# Reshaping a minibinder against a serine hydrolase

The target is a serine hydrolase family protein, possibly a single domain of it. Its binding site spans helices and loops, mixing acidic patches with polar and aromatic side chains.

Target sequence: MKKVILVHGWDGSPQNDWFPWAAKELNKMGYDVVVPLMPNPARPEIESWLNKLSDVVGDVDEETVFIGHSIGCQAVLRFMERLEKHKKVSKIILVAPWMALDEETIKEEGEESIEISKPWIETPIDFNKVKIHADKFVALFSDDDPFVPLNQKDVFDKALSAKIMVQHGMGHFTQSDNVYDLPIILDLVSVQG

Starting minibinder, 63 residues: MPLTKREAARLRRLVFRALRDVPADPDDPLVPVTQPPKGRGDVPIPVRASRAGAAERVVERLS

The binder's arginine-rich first helix faces target D11, E108, E109, Q175 and S176. A binder loop lies against target P20 and K24, and its strands meet target Y180.

Each step makes replacements in the parent sequence, the best binder so far. All structures and outcomes are computed predictions, with no experimental confirmation.

## Step 1: F16V and P46S

With F16V and P46S, computed binding goes down. In the parent sequence, F16 rests on target Q175 and S176, while the P46 backbone hydrogen-bonds to target Y180. Valine may be too small to replace the ring, but the variant has no reliable placement to confirm this.

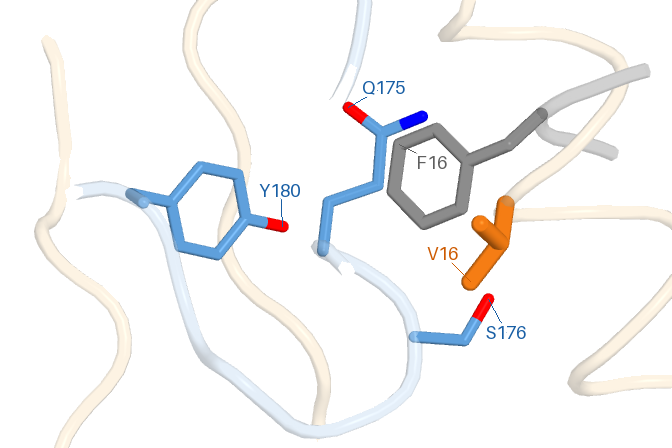
F16V overlaid on the parent pose, with the old side chain gray, the new one orange, and target Q175, S176 and Y180 blue. The close-ups each come from a single predicted structure, whose polar contacts are dashed; only those that persist from model to model count as bonds in the text.

## Step 2: R13M and A24I

R13M with A24I is predicted to be damaging, and no clear binding mode emerges. Helix residue R13 originally pairs with target E109 and lies against F147, while loop residue A24 makes a backbone hydrogen bond to target Q15. Methionine cannot form that salt bridge, which may contribute.

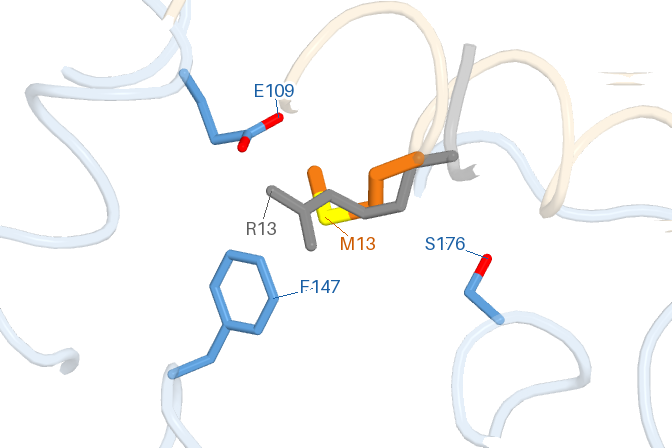
R13M overlaid on the parent pose, near target E109 and F147.

## Step 3: P26M and P46I

The modelled interface deteriorates with P26M and P46I, leaving the binder's position uncertain. P26 normally nestles against target P20, W21 and K24. Proline restricts the backbone, so removing both could loosen the loop and second strand.

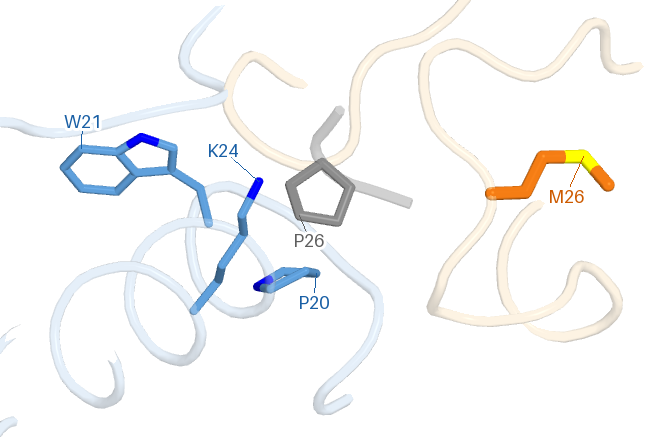
P26M overlaid on the parent pose, beside target P20, W21 and K24.

## Step 4: R10T and P26I

R10T and P26I lower computed binding, and the variant does not dock convincingly. Threonine is probably too short to reproduce the hydrogen bond from R10 to the target's E108 backbone, and isoleucine reshapes the loop facing target P20.

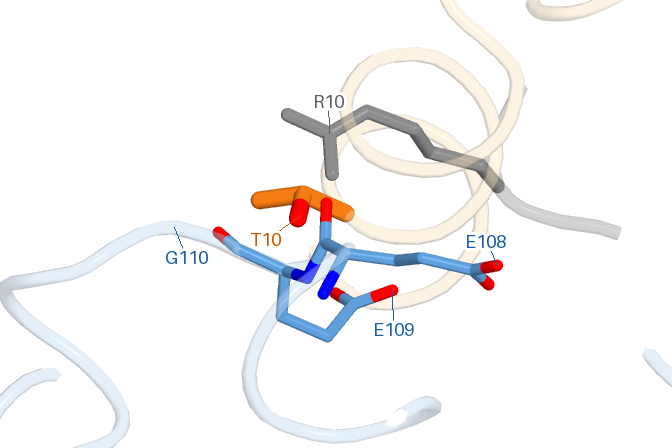
R10T overlaid on the parent pose, near target E108 and E109.

## Step 5: R6Q and F16H

R6Q and F16H are predicted to be tolerated, with little net change. Glutamine gives up R6's hydrogen bond to target T105 and salt bridge to E108, and only grazes target P146. H16 stays against target Q175 and hydrogen-bonds to it, but leaves S176.

Elsewhere, backbone bonds to target S13 and Q15 disappear, while binder K5 pairs with target D144 and binder R13 gains a backbone bond to target S176. These changes may cancel out. The parent sequence stays.

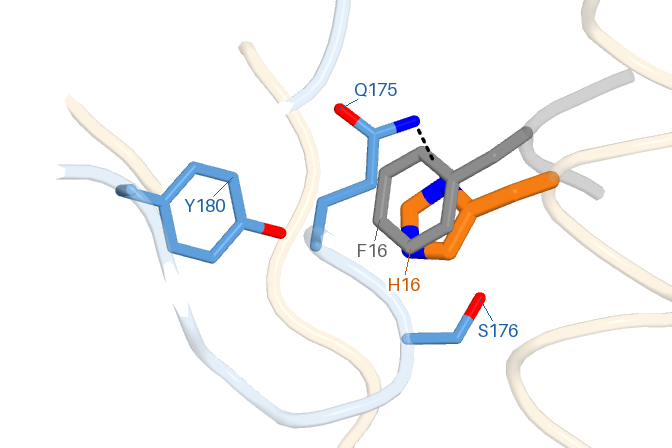
F16H beside target Q175, S176 and Y180.

## Step 6: R17N and P23S

Computed binding falls with R17N and P23S. Binder R17 forms a salt bridge with target D11, whereas loop residue P23 only brushes target Q15. Short, neutral asparagine would forfeit that charge pairing, though the new contacts cannot be read reliably.

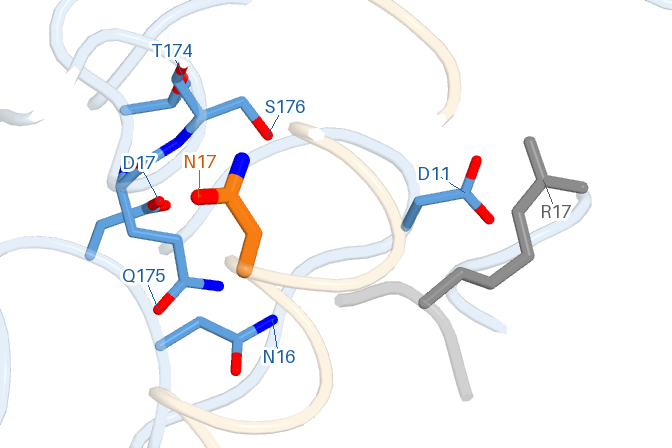
R17N overlaid on the parent pose, near target D11, Q175 and S176.

## Step 7: K5F and R13H

K5F together with R13H is predicted to be damaging, with no settled docking. K5 has no stable partner in the parent sequence. Histidine, like methionine earlier, lacks arginine's dependable charge for target E109, although an exposed phenylalanine at position 5 could also hurt.

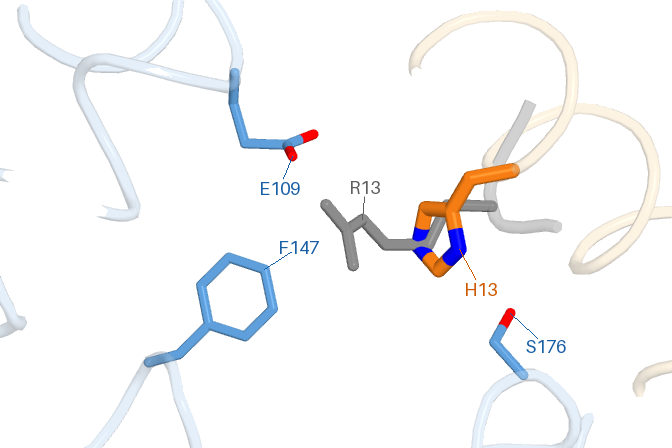
R13H overlaid on the parent pose, near target E109 and F147.

## Step 8: D27P and L30I

Under D27P and L30I, the modelled interface deteriorates and its geometry becomes uncertain. Proline removes the loop's negative charge opposite target K24. In the first strand, isoleucine branches closer to the backbone than leucine and may fit target Y180 less well.

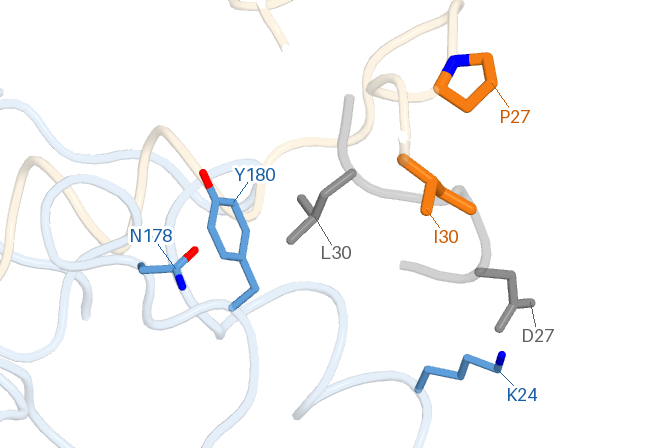
D27P and L30I overlaid on the parent pose, with target K24 and Y180.

## Step 9: R10H and R48A

R10H and R48A send computed binding down. R10 reaches the target's E108 backbone, while R48 in the second strand only skims target Y180. No trustworthy arrangement emerges, but shedding positive charge may be costly against this acidic site.

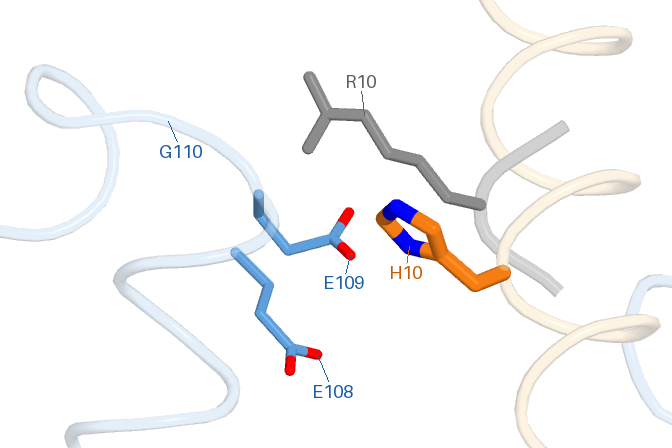
R10H near target E108, E109 and G110.

## Step 10: L30S and R48K

The pair L30S and R48K is predicted to be damaging. Lysine preserves the charge at 48, whereas small, polar serine removes the hydrophobic surface that L30 offers target Y180. That loss is a plausible cause, though the variant cannot be placed with confidence.

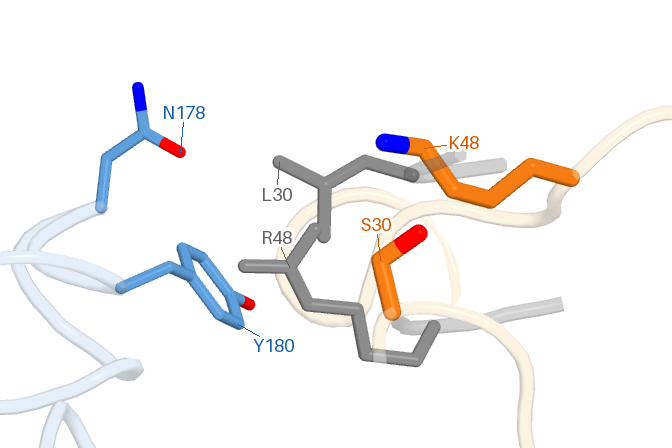
R48K and L30S overlaid on the parent pose, near target N178 and Y180.

## Step 11: P46K and G53D

With P46K and G53D, computed binding goes up sharply, and both enter the parent sequence. K46 keeps the backbone hydrogen bond to target Y180, and position 53 in the second helix has no lasting target contact before or after. Binder R10 now leans on target E108, while binder R17 loses packing against target D11 and binder R20 leaves target S13.

These contacts do not explain so large a gain. Lysine may suit the strand or the acidic surroundings, but neither replacement is tested alone.

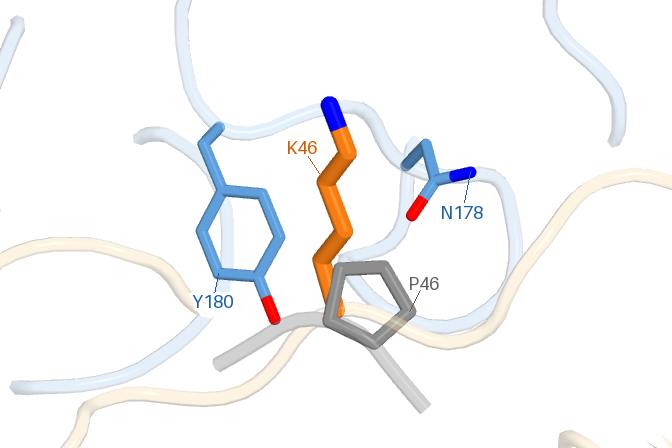
P46K beside target N178 and Y180.

## Step 12: D25N and P26T

The modelled interface improves with D25N and P26T, and both are carried forward. By now P26 rests only on target P20, and threonine keeps that contact while also reaching Q15. Position 25 remains without a steady partner, and binder R10 stops leaning on target E108. A small polar side chain may suit the Q15 edge, though removing the neighboring charge could matter too.

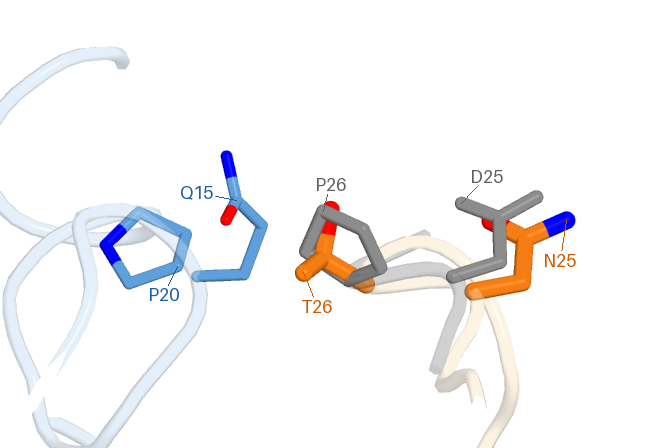
P26T and D25N near target Q15 and P20.

## Step 13: F16Y and T26A

F16Y and T26A are predicted to be severely damaging. Tyrosine retains the packing against target Q175 and S176 and adds a hydrogen bond to Y180, while binder R13 gains a backbone bond to target S176. Alanine keeps target P20 but loses Q15. The shortened loop side chain or the cost of accommodating a hydroxyl may outweigh the added bonds.

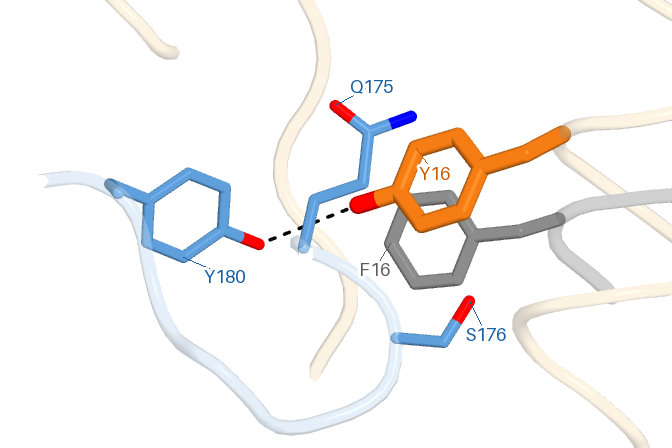
F16Y beside target Q175, S176 and Y180.

## Step 14: D27L and R51A

Computed binding drops steeply with D27L and R51A, and no dependable pose remains. Leucine cannot reproduce D27's salt bridge to target K24, while R51 in the second helix has only a glancing contact with target Q175 to lose. As in step 8, the loop's charge is implicated without being isolated.

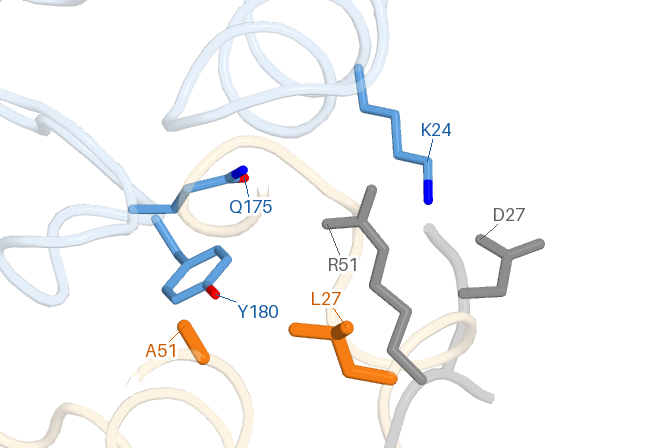
D27L and R51A overlaid on the parent pose, with target K24 and Q175.

## Step 15: K46A and R51Q

The modelled interface deteriorates markedly with K46A and R51Q. A46 keeps the backbone bond to target Y180 and adds one to N178, Q51 loses the faint touch on target Q175, and binder R10 settles against target E108. The contacts hardly explain the drop, which may reflect lost long-range attraction from the positive charges.

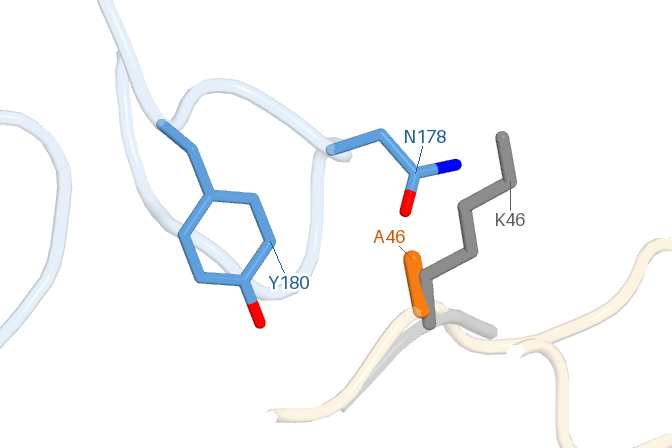
K46A beside target N178 and Y180.

## Step 16: R6F and K46H

R6F and K46H bring computed binding far down. Phenylalanine lies against target T105, E108 and P146, but sacrifices arginine's hydrogen bond and salt bridge. H46 retains the backbone bond to target Y180, and binder R10 gains packing on target E108 and a salt bridge to E109. Again, extra packing seems a poor trade for positive charge.

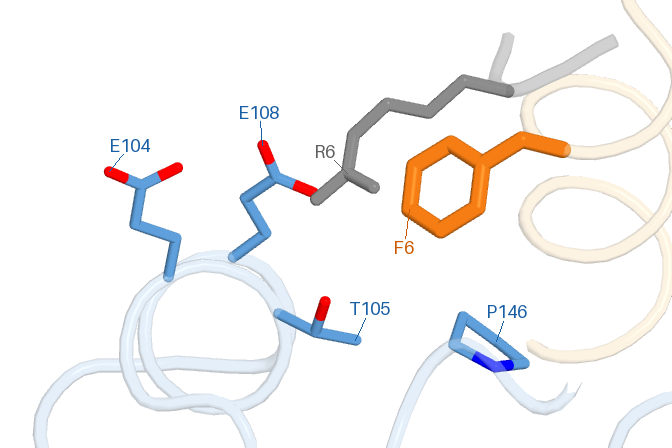
R6F among target E104, T105, E108 and P146.

## Step 17: R20Y and R51E

R20Y with R51E is predicted to be highly damaging, leaving the docking unresolved. In the parent sequence these arginines only graze target D11 and Q175, respectively. Removing one charge and reversing the other could nevertheless weaken attraction to the acidic site.

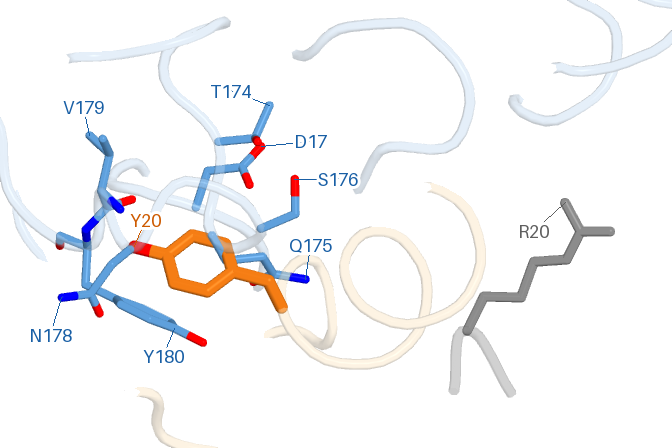
R20Y overlaid on the parent pose, near target D17, Q175 and Y180.

## What this target wants from a binder

The best design comes from step 12 and carries D25N, P26T, P46K and G53D. Its interface is confidently modelled, and its computed binding is far above that of the start.

Final sequence: MPLTKREAARLRRLVFRALRDVPANTDDPLVPVTQPPKGRGDVPIKVRASRADAAERVVERLS

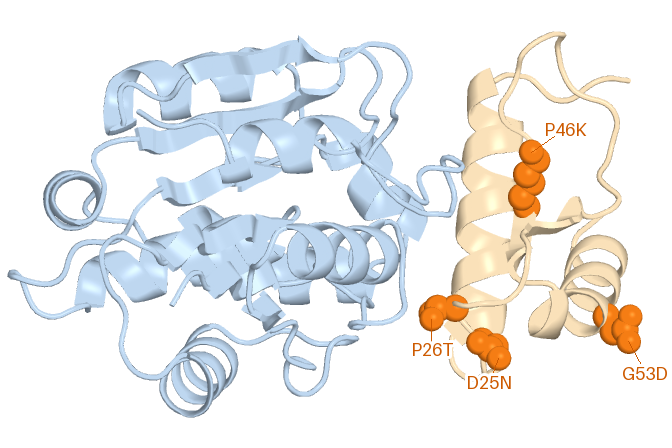
The final complex, with the target pale blue, the binder pale orange and the replaced side chains as orange spheres.

The predictions favor a positively charged first helix, with R6, R13 and R17 pairing with the target's E108/E109 patch and R12 bonding to the target's S176 backbone. Binder position 16 suits a ring against target Q175, either phenylalanine or the histidine tolerated alongside R6Q.

In the binder's loop, they favor N25 with T26, the latter against target Q15 and P20, and an acidic D27 opposite target K24. Hydrophobic L30 covers target Y180, and V43 rests on target D177 and N178. Position 46 holds target Y180 through its backbone and fares best as lysine, accompanied by D53.

Because replacements come in pairs, these individual preferences remain inferences. The predictions generally argue against stripping positive charge, even from residues with little direct contact, and against removing the acid at 27 or the leucine at 30. Added hydrogen bonds or packing alone do not ensure better computed binding.